# Fitting a nanobody to a Skp1-related protein

How can a binder cover greasy side chains while also satisfying the polar groups beside them? That is the problem at this largely helical site on the Skp1-related protein of Rhabditophanes sp. KR3021, where leucines and aromatic rings lie among amides and acids. The binder is a 117-residue nanobody.

Target sequence: MSSTCTLPVMSVDKVEYDLTGNVVKQSGTLSQMVSDLGIDLDSEQPLDIERIELNNCSGHILKAVIEWAEANQKALEKFENETEFEAVQDELAEFNDKFVNDKRLVIFELILAANYLDMKDLFTAATDFVSETLRLHDPEKIREMWGLENDFDPEDIAEKKHEMDIDDPNE

Starting nanobody: QVQLQESGGGLVQPGGSLRLSCAASGSTVSSSTVGWYRQAPGKQREPVAISVTTVATGYAEPVKGRFTISRDNAQNKVYLQMNSLKPEDTAVYYCWLRGWFSPDGSWGQGTQVTVSS

Backbone model:
């Protein structure tokens, strides 16, 4: 049986990952790269290409990006096996709450990676979390986020949402 | 208060097509899980299609290959394209939406789809 090919990538700090088509399709940047190179990730034949350097992503952040992308696909597989719409909804809500909370200390690094990789869904998830935190005026969460990304301004986040053709839902 | 309004239902012959639309207000489609359920007379409401992100979608087995869920984030709408309709697809179709960080989902009022000769 043919195998599904993976896209070999490497972070700026030289951590190697092999990305599935499910992860690649969630990234506009990687999808465009694959298209430009004539790569078919659904091919039965293995890829023989040099590992692609992703110079704006640390290995730690790229791992988090991959985990998020794969969880979305894994939840859909559970939907098919369980035939319960509510089970998918509950699992995704629990995952998203845990994911963003666990990554709040690096939330701006995730936003930068989502922007670099053109991952609109992840970018929206992360920027909505920041916007919600500011709207509720939660000082502990604000201090934690700003402690890791001292150069970010909430207005800069809104401008990046506009540049990615994503409307701010809190307006 | 999240509000969902379905439209596009109607009477159609077997083999025909319909496109259901769901307009959302009070919540944002682009940062939500969205979906469609249906309820035939005398039956329990059942899931039809789910979209967790723009690219992560799932379908109930009876509709795979025939139905397509999609979203229009700029207009804050969700769609269900239904092709190759069969009499067993006759039901009231409900739009559902739950913000990714919300504890609860919201339901629309439903739109009737009738597939009959």
């Amino acid at each position: 049986m043919s195998s599904t090919c993976t896209l070999p990538v490497m972070s700026v700090d030289k951590v190697e990952y092999d990305l599935t088509g499910n992860v690649v399709k969630q990234s506009g940047t990687l999808s465009q790269m694959v298209s430009d190179l004539g790569i078919d990730l659904d091919s039965e034949q293995p890829l023989d290409i040099e590992r692609i350097e992703l110079n704006n992503c640390s290995g730690h952040i790229l791992k988090a990006v991959i985990e998020w992308a794969e969880a979305n696909q894994k939840a859909l597989e559970k939907f098919e096996n369980e035939t319960e719409f509510e089970a998918v909804q509950d699992e995704l809500a629990e995952f998203n709450d845990k994911f963003v909370n666990d990554k709040r200390l690096v939330i701006f690094e995730l936003i930068l990676a989502a922007n670099y990789l053109d991952m609109k869904d992840l970018f929206t998830a992360a920027t909505d979390f920041v916007s919600e935190t500011l709207r509720l005026h939660d000082p502990e969460k604000i201090r934690e986020m700003w402690g890791l990304e001292n150069d970010f301004d909430p207005e800069d986040i809104a401008e990046k949402k506009h540049e990615m053709d994503i409307d701010d839902p809190n307006e | 208060q999240v509000q969902l309004q379905e439209s596009g239902g109607g009477l159609v012959q077997p083999g025909g097509s319909l496109r259901l639309s769901c307009a959302a207000s009070g919540s944002t489609v682009s940062s939500s899980t969205v979906g469609w359920y249906r309820q035939a007379p005398g039956k329990q409401r059942e899931p039809v299609a789910i979209s967790v992100t723009t690219v992560a979608t799932g379908y109930a087995e009876p509709v795979k290959g025939r139905f397509t869920i999609s979203r229009d984030n700029a207009q804050n709408k969700v769609y269900l394209q239904m092709n190759s309709l069969k009499p067993e697809d006759t039901a009231v179709y409900y739009c559902w939406l739950r913000g990714w960080f919300s504890p609860d989902g919201s339901w629309g009022q439903g739109t009737q789809v009738t597939v009959s000769s």

All structures and outcomes here are computed, not measured. Residues are numbered sequentially along each chain, not by an antibody scheme. Every change is in the binder, and each mutant is compared with the parent sequence, the best design up to that point.

1. How do V52A, V55T and T57V together affect binding? Prediction: they erode it. In the binder's CDR2 loop, Val52 rests against target Leu76 and Leu92, Val55 meets target Gln26, and Thr57 grazes Leu76. The mutant has no reliable placement on the target. Lost hydrophobic packing is plausible, but no single change can be blamed.

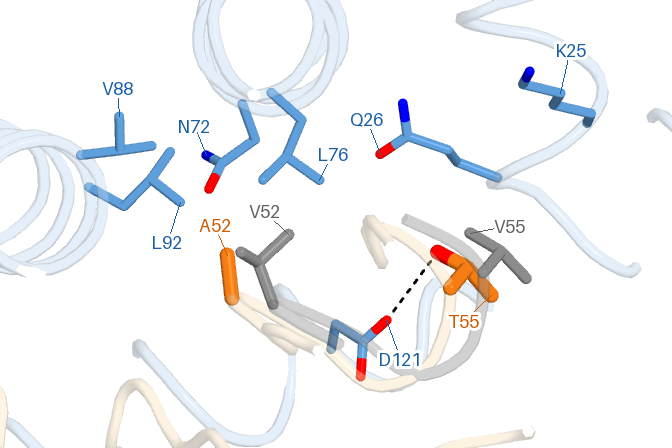
V55T and V52A near target Gln26, Leu76 and Leu92, with old side chains gray, new ones orange and target residues blue. Dashes in these pictures mark polar contacts in a single prediction; a bond that most other predictions lack is treated as absent in the text.

2. If W96L were made, would binding suffer? Prediction: yes, it would. Binder Trp96, in CDR3, lies against target Phe85 and Gln89, and with leucine there the binding geometry becomes uncertain. Leucine is still hydrophobic, so the breadth of the ring probably matters.

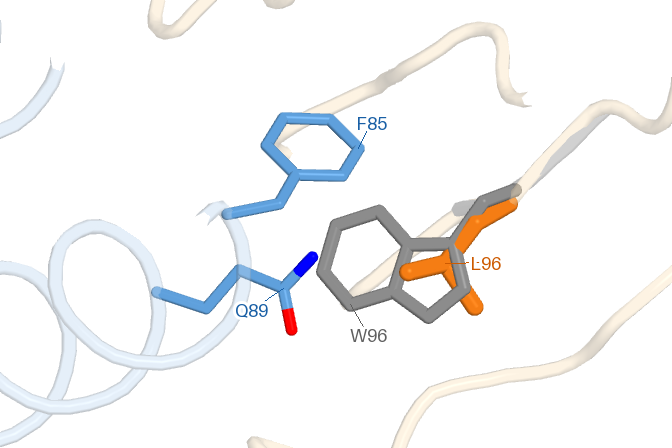
W96L overlaid on the parent's pose, beside target Phe85 and Gln89.

3. Is this binder improved by T53G, G58E and Y59W? Prediction: it appears not; binding worsens. In CDR2, Thr53 contacts target Trp68 and Asp121, while binder Gly58 and Tyr59 both brush target Phe79. Removing a side chain, adding a charge and enlarging a ring could each contribute, and no dependable complex emerges to separate them.

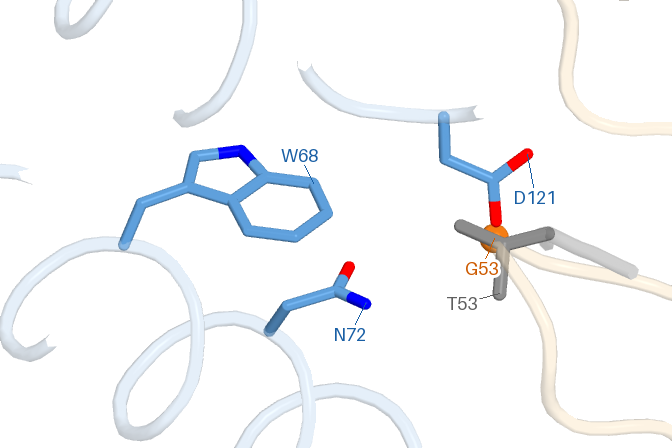
T53G with target Trp68, Asn72 and Asp121.

4. So if I introduce S31N, I50Y and W96L, does binding go down? Prediction: yes, it drops. Ser31 in CDR1 hydrogen-bonds to target Asp128, and Ile50 in CDR2 nestles among target Phe79, Phe85 and Val88. The new contacts are unresolved. Since W96L is unfavorable alone, this says little about the other two changes.

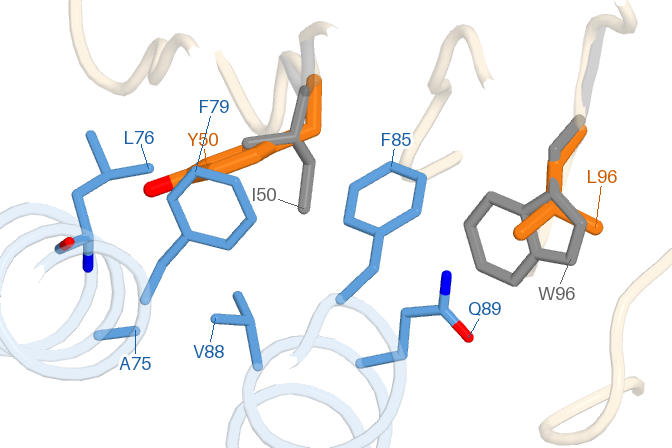
I50Y and W96L overlaid on the parent's pose, near target Phe79, Phe85, Val88 and Gln89.

5. Is G35A with V52K a gain, a loss or neutral for binding? Prediction: a loss. Binder Gly35 only skims target Phe85, whereas binder Val52 sits against target Leu76 and Leu92. A charged lysine probably suits those leucines poorly, though the mutant cannot be placed with confidence and the alanine may also contribute.

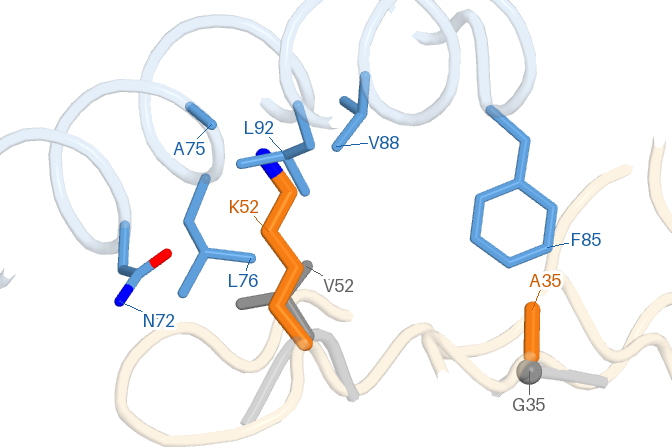
V52K and G35A overlaid on the parent's pose, near target Leu76, Phe85 and Leu92.

6. What does F101R do to binding? Prediction: it weakens it. Phe101 in CDR3 presses against target Asn96, Val100 and Ala125. The arginine mutant finds no convincing fit, which suggests that this partly nonpolar patch prefers a ring to a flexible, charged chain.

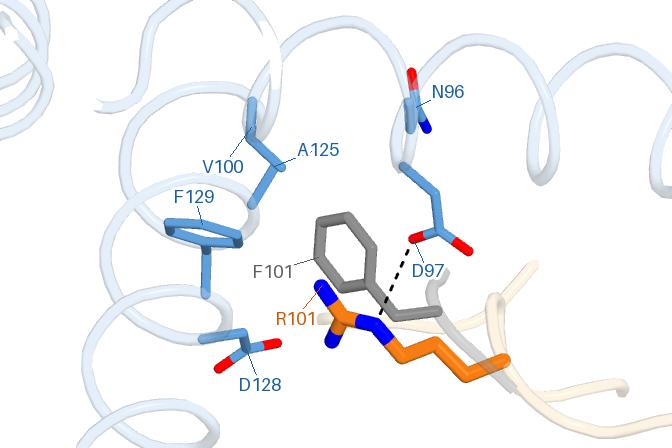
F101R with target Asn96, Val100 and Ala125.

7. Would binding suffer with Y59F and F101E? Prediction: yes. Binder Tyr59 has only a glancing contact with target Phe79, so replacing the well-packed binder Phe101 is the likelier cause. The mutant's placement is uncertain, but the result fits the idea that charge of either sign is unwelcome at position 101.

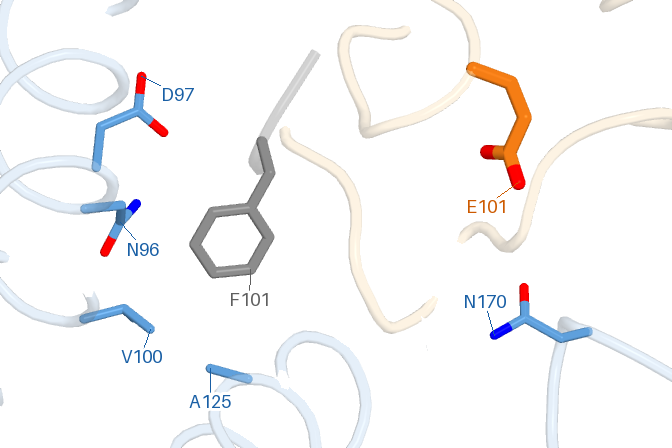
F101E overlaid on the parent's pose, near target Asn96, Asp97, Val100 and Ala125.

8. Do V52A, T54A and V55S improve the binder? Prediction: apparently not; binding declines. These changes trim the CDR2 valines that meet target Leu76, Leu92 and Gln26, and remove the hydroxyl that binder Thr54 offers target Asp121. With no trustworthy structure for the mutant, the cost cannot be divided among them.

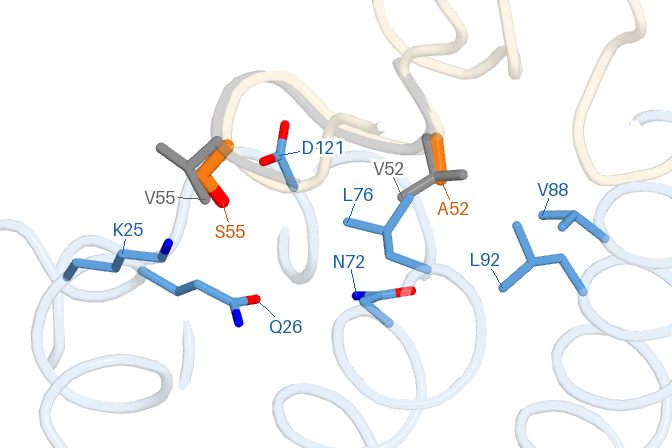
V52A and V55S overlaid on the parent's pose, near target Gln26, Leu76 and Leu92.

9. If I introduce T54A alone, does binding go down? Prediction: yes, it falls. Binder Thr54 packs against target Asp121 and hydrogen-bonds to it through both backbone and side chain. Alanine retains the backbone, yet no clear binding mode results, so the threonine side chain appears important for holding this acid.

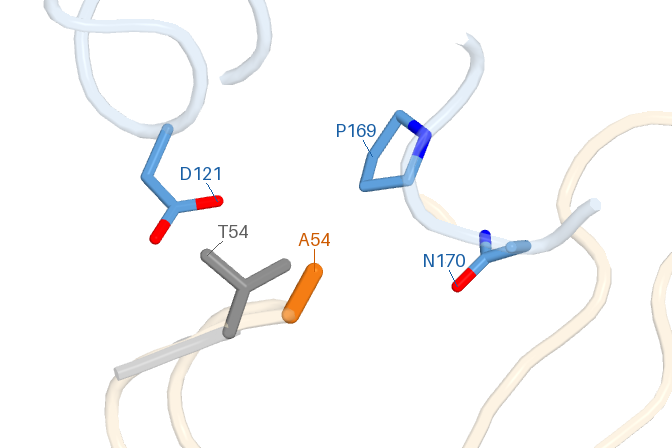
T54A with target Asp121, Pro169 and Asn170.

10. Does G58N count as a gain, a loss or neutral? Prediction: a loss. Binder Gly58 lightly touches target Leu76 and Phe79, and the asparagine's contacts cannot be established. Such slight contacts do not explain the result; limited room or a backbone shape that needs glycine might.

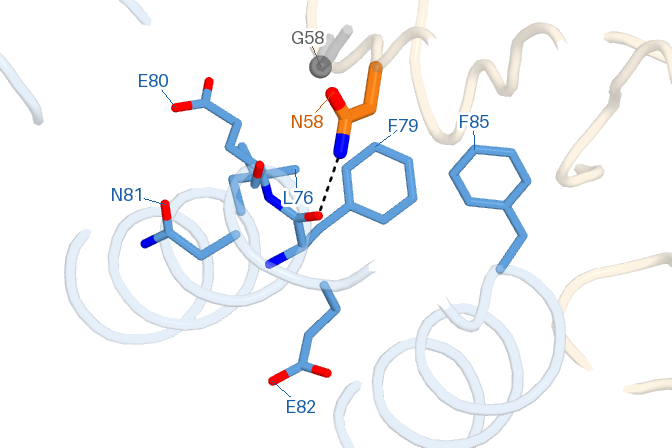
G58N with target Leu76, Phe79 and Glu80.

11. How do S31T and G35A alter binding? Prediction: they erode it. Each adds a methyl group, one where binder Ser31 bonds to target Asp128 and the other near target Phe85. Threonine keeps a hydroxyl, so crowding at either position is possible, but the modelled complex is too uncertain to tell.

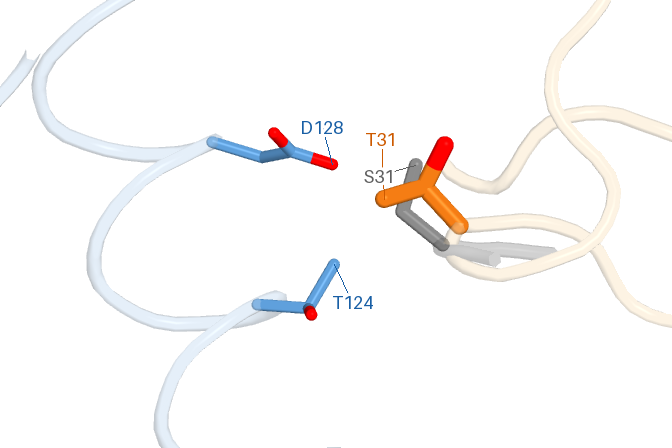
S31T with target Thr124 and Asp128.

12. If T53G were made by itself, would binding suffer? Prediction: yes, it would. Glycine removes the side chain that fits against target Trp68 and Asp121, and the mutant lacks a well-defined placement. Lost packing or a looser CDR2 could be responsible, and this change may suffice to explain mutant 3.

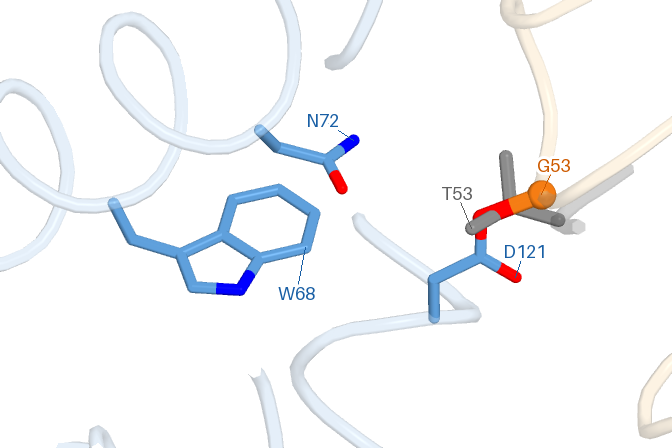
T53G beside target Trp68, Asn72 and Asp121.

13. Is the binder improved by T33M and P103T? Prediction: it appears so, by a large margin. In CDR1, Thr33 grazes target Leu92, while Met33 also brushes target Ala75, Phe85 and Gln89. In CDR3, Pro103 has no steady partner, and Thr103 just reaches target Asp97. These light touches hardly explain the gain, but packing also shifts elsewhere: binder Ser31, Trp100 and Phe101 pick up target Ala125, Asn72 and Phe99 respectively, while some contacts lapse, including that of binder Val52 with Leu92. Perhaps the loops settle differently. Both changes enter the parent sequence.

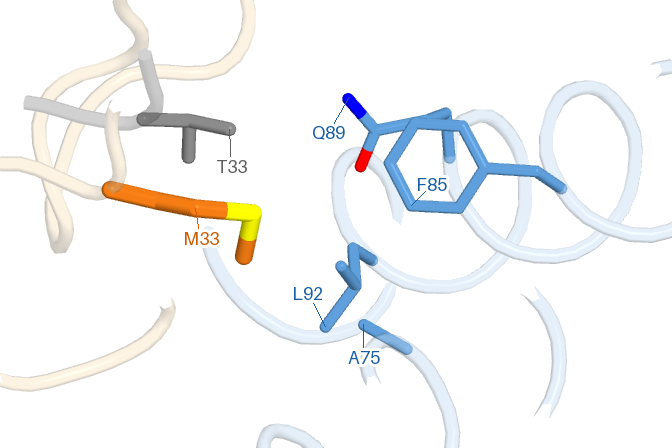
T33M with target Ala75, Phe85, Gln89 and Leu92.

14. So if I now introduce V52I, does binding go down? Prediction: yes, sharply. In this parent, binder Val52 fits against target Asn72 and Leu76. Isoleucine adds just one carbon, yet leaves no reliable pose. Together with the earlier alanine and lysine mutants, which carry other changes too, this suggests a space closely matched to valine.

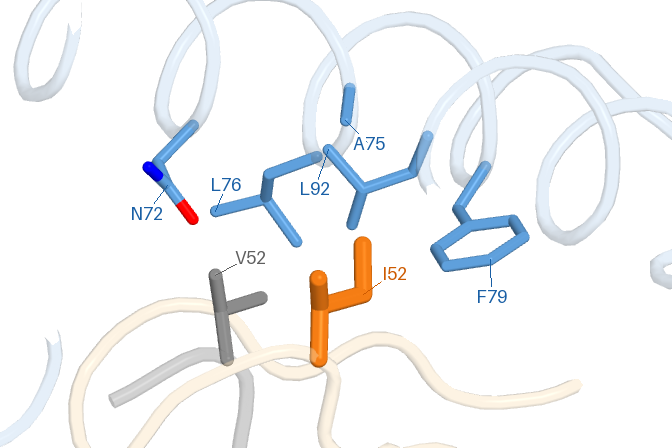
V52I with target Asn72, Ala75 and Leu76.

15. Is W100E a gain, a loss or neutral? Prediction: a large loss. Trp100 in CDR3 lies against target Trp68, Asn72 and Ala125, and its backbone hydrogen-bonds to target Asn96. The mutant's geometry is unresolved, but glutamate gives up the aromatic surface and probably brings negative charge near target Asp121.

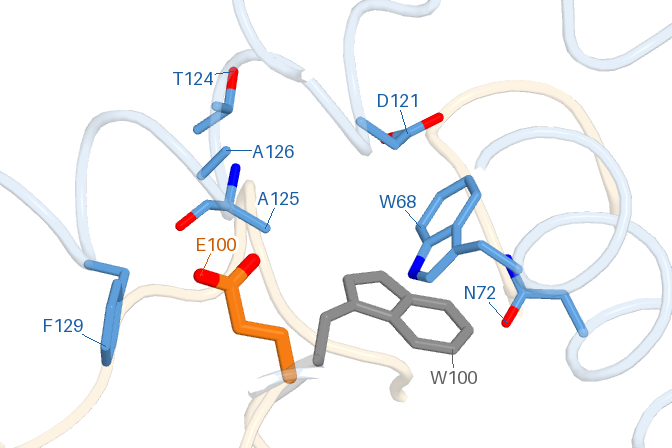
W100E overlaid on the parent's pose, near target Trp68, Asn72, Asp121 and Ala125.

16. How does W100Y change binding? Prediction: it boosts it. Like tryptophan, binder Tyr100 contacts target Trp68 and Ala125 and keeps the backbone bond to Asn96, but it packs against target Asp121 in place of Asn72. A smaller ring with a polar tip seems to suit this boundary between nonpolar and acidic surface. W100Y is carried forward.

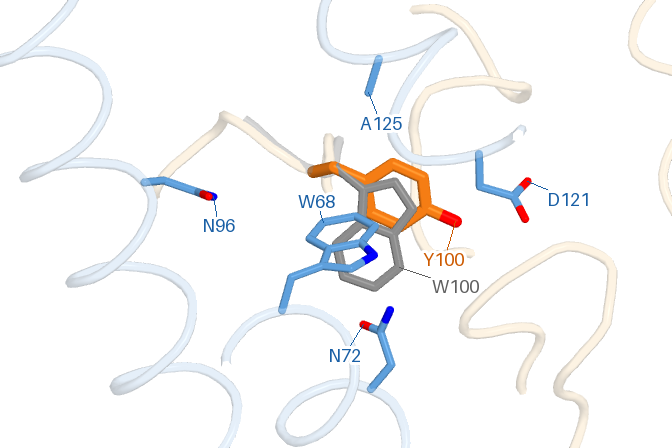
W100Y with target Trp68, Asn96, Asp121 and Ala125.

17. If M33T, A56V and R98Q were made, would binding suffer? Prediction: no, it would improve greatly. Binder Ala56 only skims target Leu76, whereas Val56 packs against Gln26, Asn72 and Leu76, plausibly filling spare room. Restoring binder Thr33 trades target Ala75 for Leu92. Binder Gln98 gives up arginine's hydrogen bond to target Gln89 for light contacts nearby. Elsewhere, new packing includes binder Arg45 on target Phe85, and target Glu80 loses both a salt bridge to binder Lys64 and a like-charge encounter with binder Glu61. No change can take sole credit, and all three join the parent sequence.

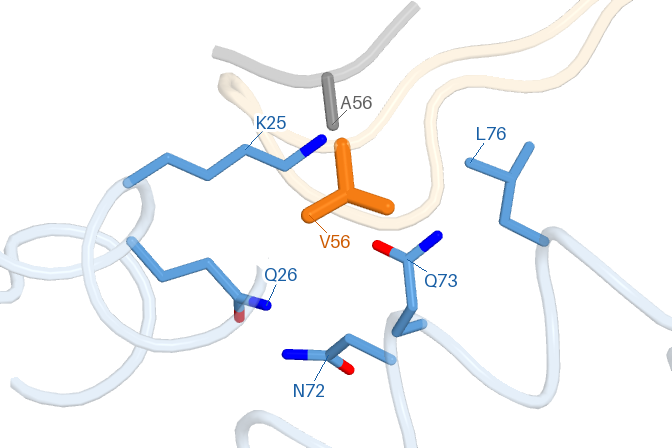
A56V with target Gln26, Asn72 and Leu76.

18. Is this binder improved by Q98P, G99V and Y100F? Prediction: it appears not; binding worsens. In the parent, binder Gly99 and Tyr100 make backbone hydrogen bonds to target Asn96, and Tyr100 also bonds to target Asp121. In the mutant the nanobody shifts: Pro98 rests on target Gln89, Val99 and Phe100 have no steady partners, and Ser31 loses its bond to target Asp128. A reshaped CDR3, the missing hydroxyl or both may be responsible. The parent sequence stands.

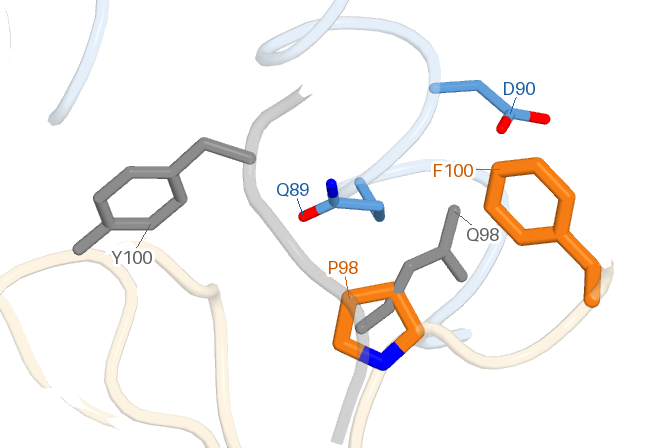
Y100F and Q98P near target Gln89 and Asp90, with the parent overlaid on the mutant's pose.

The best design overall is mutant 17, which differs from the start by A56V, R98Q, W100Y and P103T. It is predicted to bind far better, with a confidently modelled interface.

Final nanobody: QVQLQESGGGLVQPGGSLRLSCAASGSTVSSSTVGWYRQAPGKQREPVAISVTTVVTGYAEPVKGRFTISRDNAQNKVYLQMNSLKPEDTAVYYCWLQGYFSTDGSWGQGTQVTVSS

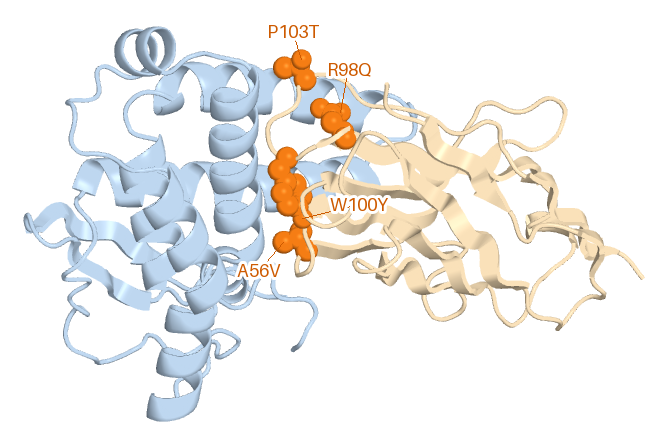
The final complex, with the target pale blue, the binder pale orange and side chains that differ from the start as orange spheres.

What does this target want? In CDR2, the predictions favor compact, branched side chains: valines at 52 and 56 against target Asn72 and Leu76, Thr53 against target Trp68, and Thr54 hydrogen-bonded to target Asp121. In CDR3 they favor aromatics: Trp96 on target Gln89 and Leu92, Tyr100 offering a hydroxyl to Asp121, and Phe101 among target Phe99, Val100, Leu122 and Phe129. Backbone bonds from binder Gly99, Tyr100 and Ser102 to target Asn96 support this packing, as does the bond from binder Ser31 to target Asp128.

The predictions argue against glutamate at binder position 100, charge at 101, extra bulk at 52 or 58, and trimming the side chains at 53, 54 or 96. Less certainly, they also disfavor stiffening the CDR3 backbone where it meets target Asn96.